Fitting a nanobody to a bacterial DUF3791 domain-containing protein

This mostly helical site on a bacterial DUF3791 domain-containing protein poses a mixed chemical problem. Tyrosines and aliphatic side chains offer surface to bury, but among them lie acids and hydroxyls that are costly to cover without hydrogen-bond partners. The structures here are computed, and each edit's effect is inferred from modelling, never measured.

Target sequence: MSKEGNFLVYCIEKYKSAKHLTGKQVSELFSQYNVWDYIYSCFEALHTTGDNYIVEDIDLYIEARQQQTIA

Starting nanobody sequence: QVQLQESGGGLVQAGGSLRLSCTVSGRTSSKYTLGWFRQAAGKGREFVAAMRWSDGSTYHTDSVKGRFTISKDSAKNTMYLQMNSLKPEDTAVYYCAHSPLLSLVDRAEFYQNWGQGTQVTVSS

Backbone model:
Amino acid sequence: MSKEGNFLVYCIEKYKSAKHLTGKQVSELFSQYNVWDYIYSCFEALHTTGDNYIVEDIDLYIEARQQQTIA
Amino acid sequence: QVQLQESGGGLVQAGGSLRLSCTVSGRTSSKYTLGWFRQAAGKGREFVAAMRWSDGSTYHTDSVKGRFTISKDSAKNTMYLQMNSLKPEDTAVYYCAHSPLLSLVDRAEFYQNWGQGTQVTVSS
Repeated sequence: MSKEGNFLVYCIEKYKSAKHLTGKQVSELFSQYNVWDYIYSCFEALHTTGDNYIVEDIDLYIEARQQQTIA
Repeated sequence: QVQLQESGGGLVQAGGSLRLSCTVSGRTSSKYTLGWFRQAAGKGREFVAAMRWSDGSTYHTDSVKGRFTISKDSAKNTMYLQMNSLKPEDTAVYYCAHSPLLSLVDRAEFYQNWGQGTQVTVSS
């Protein structure tokens, strides 16, 4: 599995645990709001910062997509 | 409404230094990311560096790493870009940008608000 794939699985598991959701629910949510592409596009920035903000950041991204204030 | 204003651009000899400033107004929280982008004539906007405002964490594109340093002055609501060892290929209009995200995003589509830009010209 690629570095990107491993990181993506990490993000799913962190989000799933934090939100008390099933893997299916997280997968559907991420697809609805294009979260997969966000994580892939910003992989170098996201995984190299060494920062544990990933769940909050994903929430902020989803909120911005819902408000149509970000691409 | 977030507003951004850049300053500090100018003409400088190769090997020289400049410091750009970006003053931020209209924001209501400290949870955001500010970025520097640049655009050379005839080219698209290129990511330079970003900073998470709340904790000062930074990320730089490889071509400027070690030469450019991003920093802030929280009291002045100002982000800085210190540019050292400047090269002619650093010539561009430099933009600061604001994102509501906490990730140090390196793509322009993830930034909502943009300043007017400041010209940096590096002569040989």

Numbering runs sequentially along each chain, without an antibody scheme. The nanobody meets the site mainly through its CDR3 loop, with a few contacts from CDR1 and CDR2. Every edit is to the binder and is made on the best design so far.

Round 1. Suppose someone changes phenylalanine 110 to tyrosine in CDR3. Would that be an upgrade for binding? Result: yes, a predicted upgrade. Phe110 lies against the target's Tyr38, Ser41, Cys42, Tyr61 and Ile70. Tyrosine keeps the ring in that patch and adds a hydrogen bond to Ser41, while the binder's Arg107 gives up its own bond to that serine and gains contact with the target's Cys42. The likely advantage is a polar partner supplied without sacrificing aromatic packing. Tyr110 is carried forward.

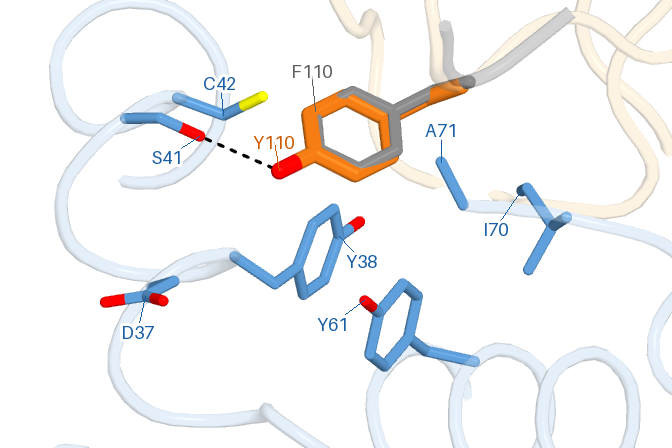
Phenylalanine 110 to tyrosine, with the old side chain gray, the new one orange, and target residues including Tyr38, Ser41 and Tyr61 blue. Only one of the repeated predictions is pictured each time, with dashes for its possible hydrogen bonds; the description keeps to bonds found in a majority of the models.

Round 2. Does changing leucine 102 to phenylalanine and tyrosine 110 to glutamate, both in CDR3, affect binding? Result: it seems to, as predicted binding weakens sharply. Leu102 rests against the target's Tyr53, Glu56 and Leu60, and its backbone bonds to Asp57. The variant cannot be placed reliably. Phenylalanine may crowd that spot, and glutamate brings charge to a largely hydrophobic patch, but this round cannot separate the two.

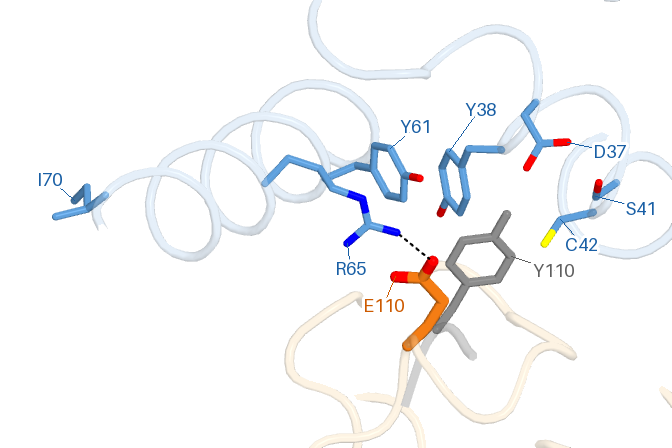
Tyrosine 110 to glutamate, with the target's Tyr38, Ser41, Cys42 and Tyr61.

Round 3. Tell me if changing valine 105 to threonine in CDR3 compromises binding. Result: no, predicted binding is intact and about the same. Valine contacts the target's Tyr38 and Cys42, whereas the similarly shaped but more polar threonine only grazes Cys42 and Ala45. The binder's Ser103 also trades its hydrogen bonds to the target's Asp57 for one to Tyr38. These shifts may offset each other, and valine stays.

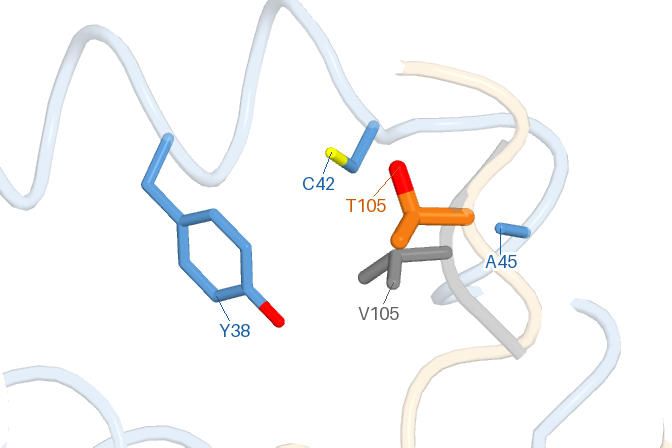
Valine 105 to threonine, beside the target's Tyr38, Cys42 and Ala45.

Round 4. Can you tell me whether changing aspartate 55 to lysine in CDR2 damages the interface? Result: yes, binding likely suffers badly in the model. Aspartate hydrogen-bonds to the target's Tyr53, and with lysine no dependable arrangement emerges. A short hydrogen-bond acceptor becomes a long, positive donor, which probably cannot serve the tyrosine hydroxyl in the same way. Asp55 stays.

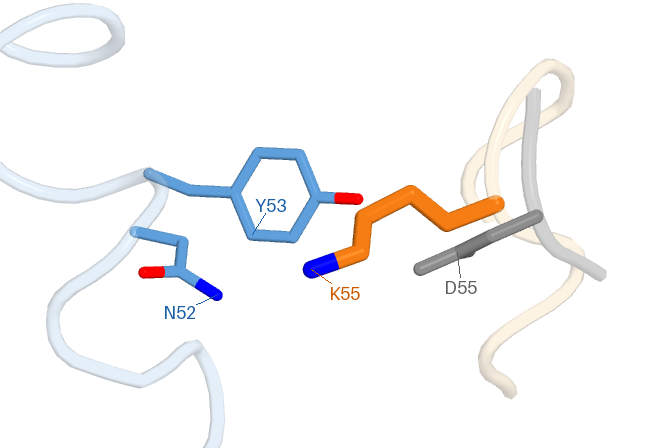
Aspartate 55 to lysine, overlaid on the earlier design's pose, near the target's Asn52 and Tyr53.

Round 5. Would a variant changing lysine 31 to asparagine in CDR1 be preferred over the best design so far? Result: no, neither is predicted to bind better. Lysine forms a salt bridge with the target's Glu56, while the shorter, neutral asparagine makes no lasting contact. The bridge apparently adds little, perhaps because water competes for both charges. Lys31 stays.

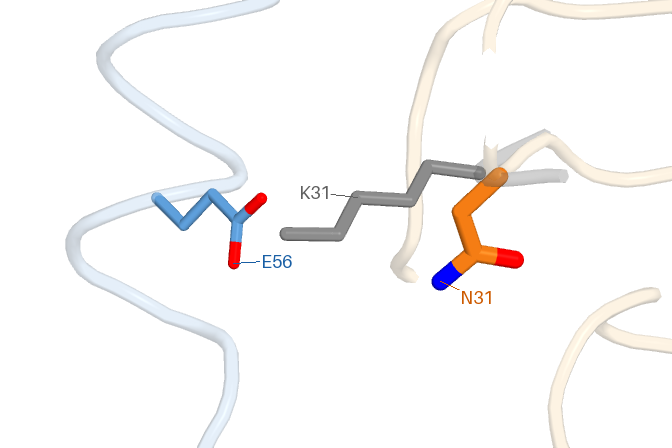
Lysine 31 to asparagine, with the target's Glu56.

Round 6. Suppose someone changes arginine 52 to isoleucine in CDR2. Would that be an upgrade? Result: no, a steep predicted downgrade. Arginine lies against the target's Tyr53, and the isoleucine variant finds no convincing position on the target. Arginine's long chain and flat, charged tip suit an aromatic ring, and a short, branched side chain may be unable to reproduce that contact. Arg52 stays.

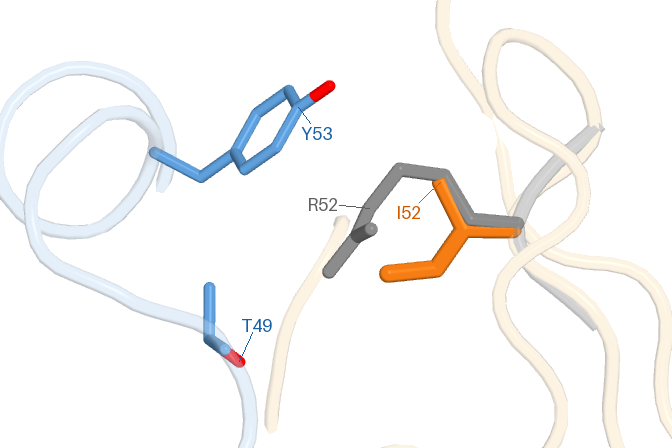
Arginine 52 to isoleucine, overlaid on the earlier design's pose, near the target's Thr49 and Tyr53.

Round 7. Tell me whether changing leucine 102 to methionine and tyrosine 110 to arginine affects binding. Result: it seems to, with a large drop in predicted binding. The model no longer settles on a complex. Methionine is hydrophobic but more flexible than leucine, and arginine puts charge where a ring meets the target's Tyr38 and Tyr61. Either could be responsible, and neither is kept.

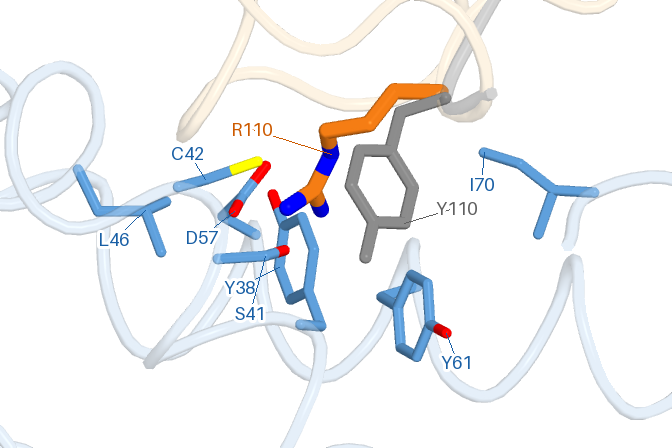
Tyrosine 110 to arginine, overlaid on the earlier design's pose, among the target's Tyr38, Cys42, Asp57 and Tyr61.

Round 8. Does changing serine 103 to alanine and arginine 107 to lysine, both in CDR3, compromise binding? Result: it doesn't; it strengthens predicted binding. Alanine gives up serine's side-chain hydrogen bonds to the target's Thr49 and Asp57, yet retains the contact with Leu46 and the backbone bond to Asp57. Lysine replaces arginine's packing against the target's Ser41 and Cys42 with a hydrogen bond to the Ser41 backbone. A methyl group may suit Leu46 better, or the new bond may help. Both edits are carried forward, their separate shares unknown.

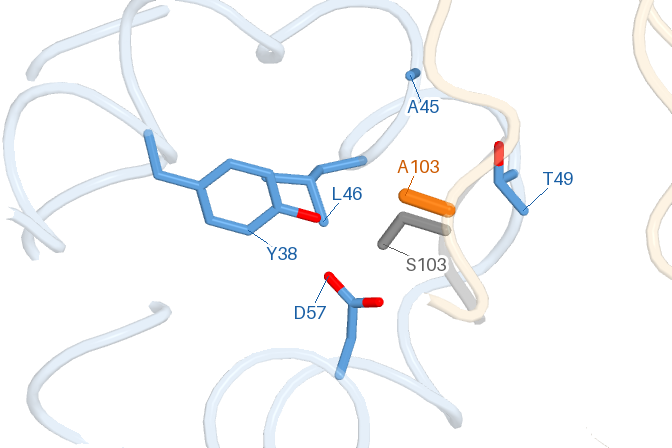
Serine 103 to alanine, with the target's Leu46, Thr49 and Asp57.

Round 9. Would changing valine 105 to alanine and tyrosine 110 to asparagine damage the interface? Result: yes, predicted binding suffers heavily. Both original side chains touch the target's Cys42, and the variant's placement is uncertain. Shrinking them together probably leaves that hydrophobic surface poorly covered, even though asparagine can still form hydrogen bonds. Both edits are dropped.

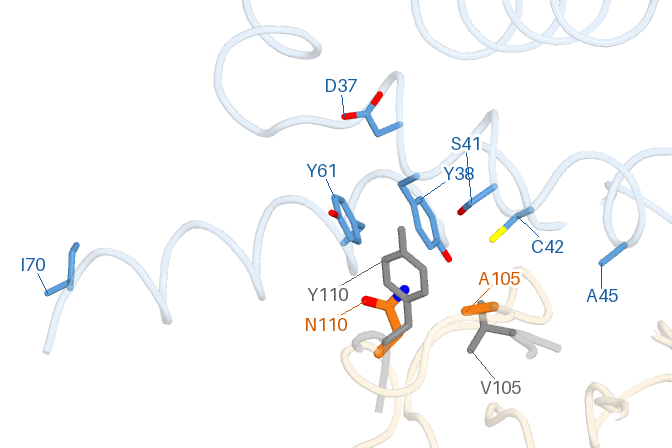
Tyrosine 110 to asparagine and valine 105 to alanine, with the target's Tyr38, Ser41, Cys42 and Ala45.

Round 10. Would a variant changing leucine 102 to glycine and valine 105 to asparagine be preferred? Result: no, the best design so far is predicted to bind far better. The variant yields no trustworthy complex. Glycine removes the side chain that meets the target's Glu56 and Leu60 and may loosen the loop, while asparagine sets a polar amide beside Cys42. The loss could come from either or both.

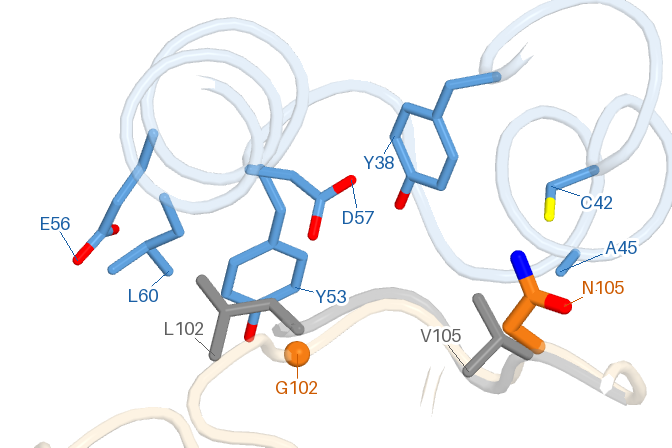
Leucine 102 to glycine and valine 105 to asparagine, overlaid on the earlier design's pose, near the target's Cys42, Glu56 and Leu60.

Round 11. Suppose someone changes alanine 103 to serine and tyrosine 110 to histidine. Would that be an upgrade? Result: no, a severe predicted downgrade. The model cannot dock this variant with confidence. Serine was accommodated in earlier designs, so suspicion falls on histidine, whose smaller, more polar ring may neither cover the target's Tyr38 and Tyr61 nor reach Ser41. Histidine is not tested alone, however, and both edits are discarded.

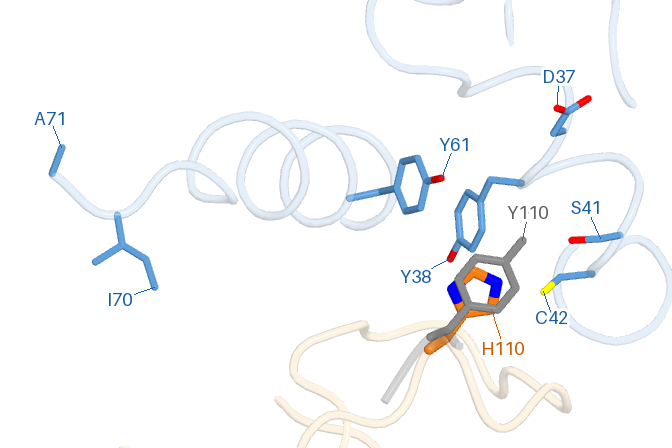
Tyrosine 110 to histidine, with the target's Tyr38, Ser41, Cys42 and Tyr61.

Round 12. Does changing valine 105 to leucine affect binding? Result: it seems to, as modelled binding weakens greatly. Leucine keeps valine's contact with the target's Cys42 and also reaches Tyr38, so the contacts do not explain the loss. The larger, differently branched side chain might strain the loop. Valine stays.

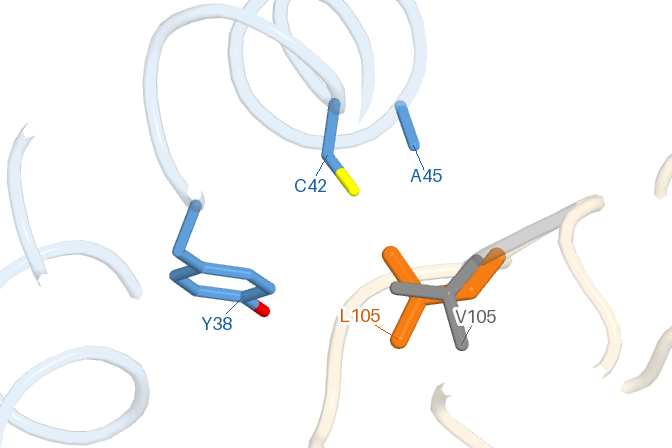
Valine 105 to leucine, beside the target's Tyr38, Cys42 and Ala45.

Round 13. Tell me if changing alanine 103 to proline and tyrosine 110 to histidine compromises binding. Result: yes, predicted binding is badly compromised. No clear binding mode remains. Proline lacks the amide hydrogen that alanine probably donates to the target's Asp57. Histidine also appeared in round 11's loss, though, so proline cannot be singled out. Neither is kept.

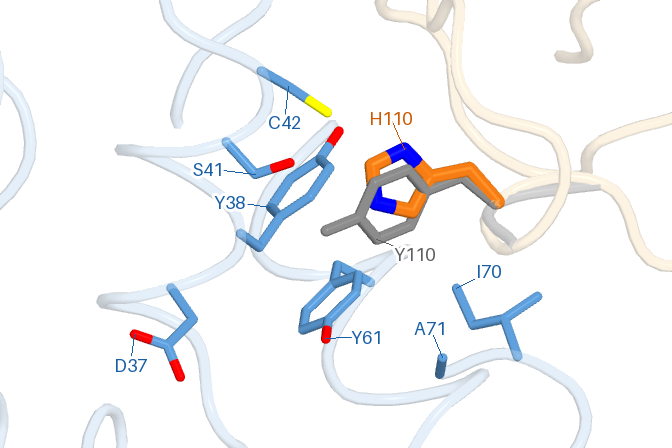
Tyrosine 110 to histidine, overlaid on the earlier design's pose, among the target's Tyr38, Ser41 and Tyr61.

Round 14. Can you tell me whether changing aspartate 55 to asparagine and leucine 102 to phenylalanine damages the interface? Result: yes, binding is expected to suffer greatly. The variant has no reliable fit to the target. Asparagine is a weaker acceptor for the target's Tyr53, and a rigid ring may sit poorly between its Glu56 and Leu60. The causes cannot be separated, and both edits are dropped.

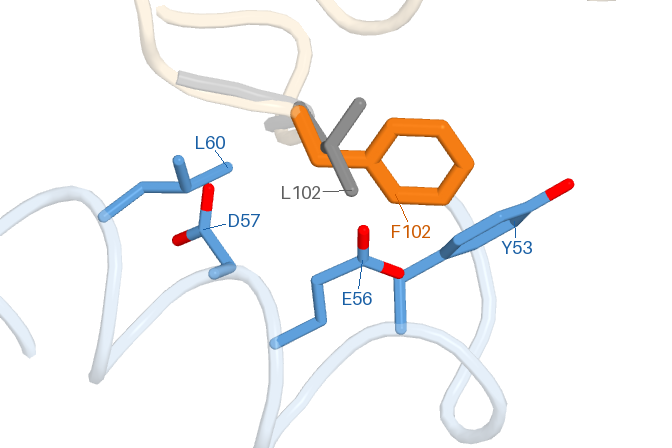
Leucine 102 to phenylalanine, overlaid on the earlier design's pose, with the target's Tyr53, Glu56, Asp57 and Leu60.

Round 15. Would a variant changing valine 105 to threonine and glutamine 112 to asparagine, both in CDR3, be preferred? Result: yes, it is predicted to bind better. Threonine again only brushes the target's Cys42 and Ala45. Glutamine touches and hydrogen-bonds to the target's Thr69, whereas the shorter asparagine bonds to that residue's backbone. The binder's Lys31 gains packing against the target's Glu56, and Lys107 loses its bond to the target's Ser41. Threonine alone was neutral on an earlier design, which hints at asparagine without isolating it. Both are carried forward.

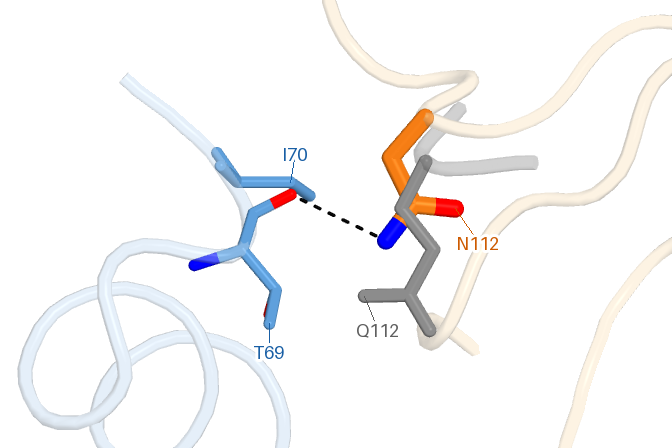
Glutamine 112 to asparagine, near the target's Thr69 and Ile70.

Round 16. Suppose someone changes tyrosine 110 to glutamate alone. Would that be an upgrade? Result: no, a large predicted downgrade. Tyrosine covers the target's Tyr38, Cys42 and Tyr61 and bonds to Ser41, while glutamate leaves the complex poorly defined. This edit is harmful by itself, probably because it swaps a broad ring for a charge that is costly to bury. It could also account for round 2. Tyr110 stays.

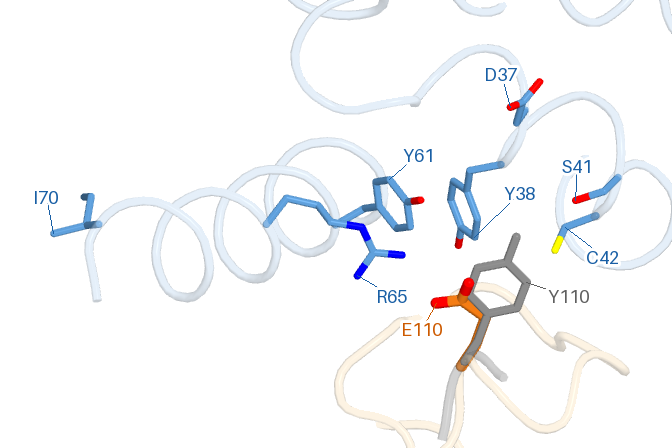
Tyrosine 110 to glutamate, with the target's Tyr38, Ser41, Cys42 and Tyr61.

The best design overall comes from round 15 and carries Ala103, Thr105, Lys107, Tyr110 and Asn112. Its interface is modelled with confidence, and it is predicted to bind far better than the starting nanobody.

Final sequence: QVQLQESGGGLVQAGGSLRLSCTVSGRTSSKYTLGWFRQAAGKGREFVAAMRWSDGSTYHTDSVKGRFTISKDSAKNTMYLQMNSLKPEDTAVYYCAHSPLLALTDKAEYYNNWGQGTQVTVSS

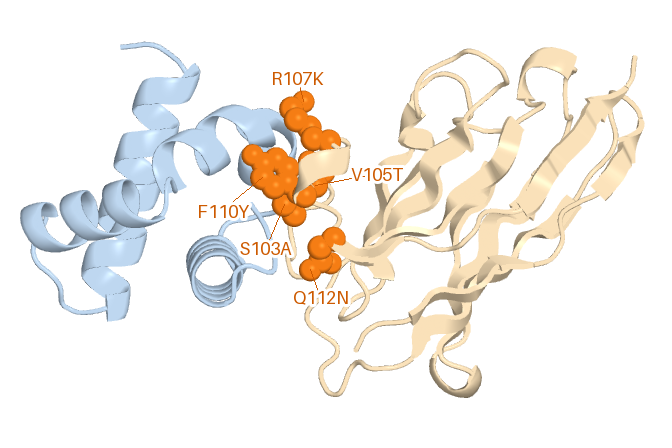
The whole final complex, with the target pale blue, the binder pale orange and side chains that differ from the start as orange spheres.

What does this target want from a binder? The predictions favor a hydrophobic CDR3 face with well-placed hydrogen bonds. Position 110 does best with tyrosine, its ring against the target's Tyr38, Cys42 and Tyr61 and its hydroxyl bonded to Ser41. The binder's Leu101, never edited, covers the target's Tyr38, Leu60, Tyr61 and Ile70. Leu102 and a small residue at 103 hold the loop's backbone against the target's Asp57, although their replacements are only tested in pairs. In CDR2, the predictions favor Arg52 and Asp55, both engaging the target's Tyr53.

Position 105 suits a compact, branched valine or threonine. Lys107 and Asn112 each arrive in a favorable pair, while the salt bridge from Lys31 appears dispensable. The predictions argue against leucine at 105, isoleucine at 52, lysine at 55 and glutamate at 110, and every variant that gives up the six-membered ring at 110 fares much worse.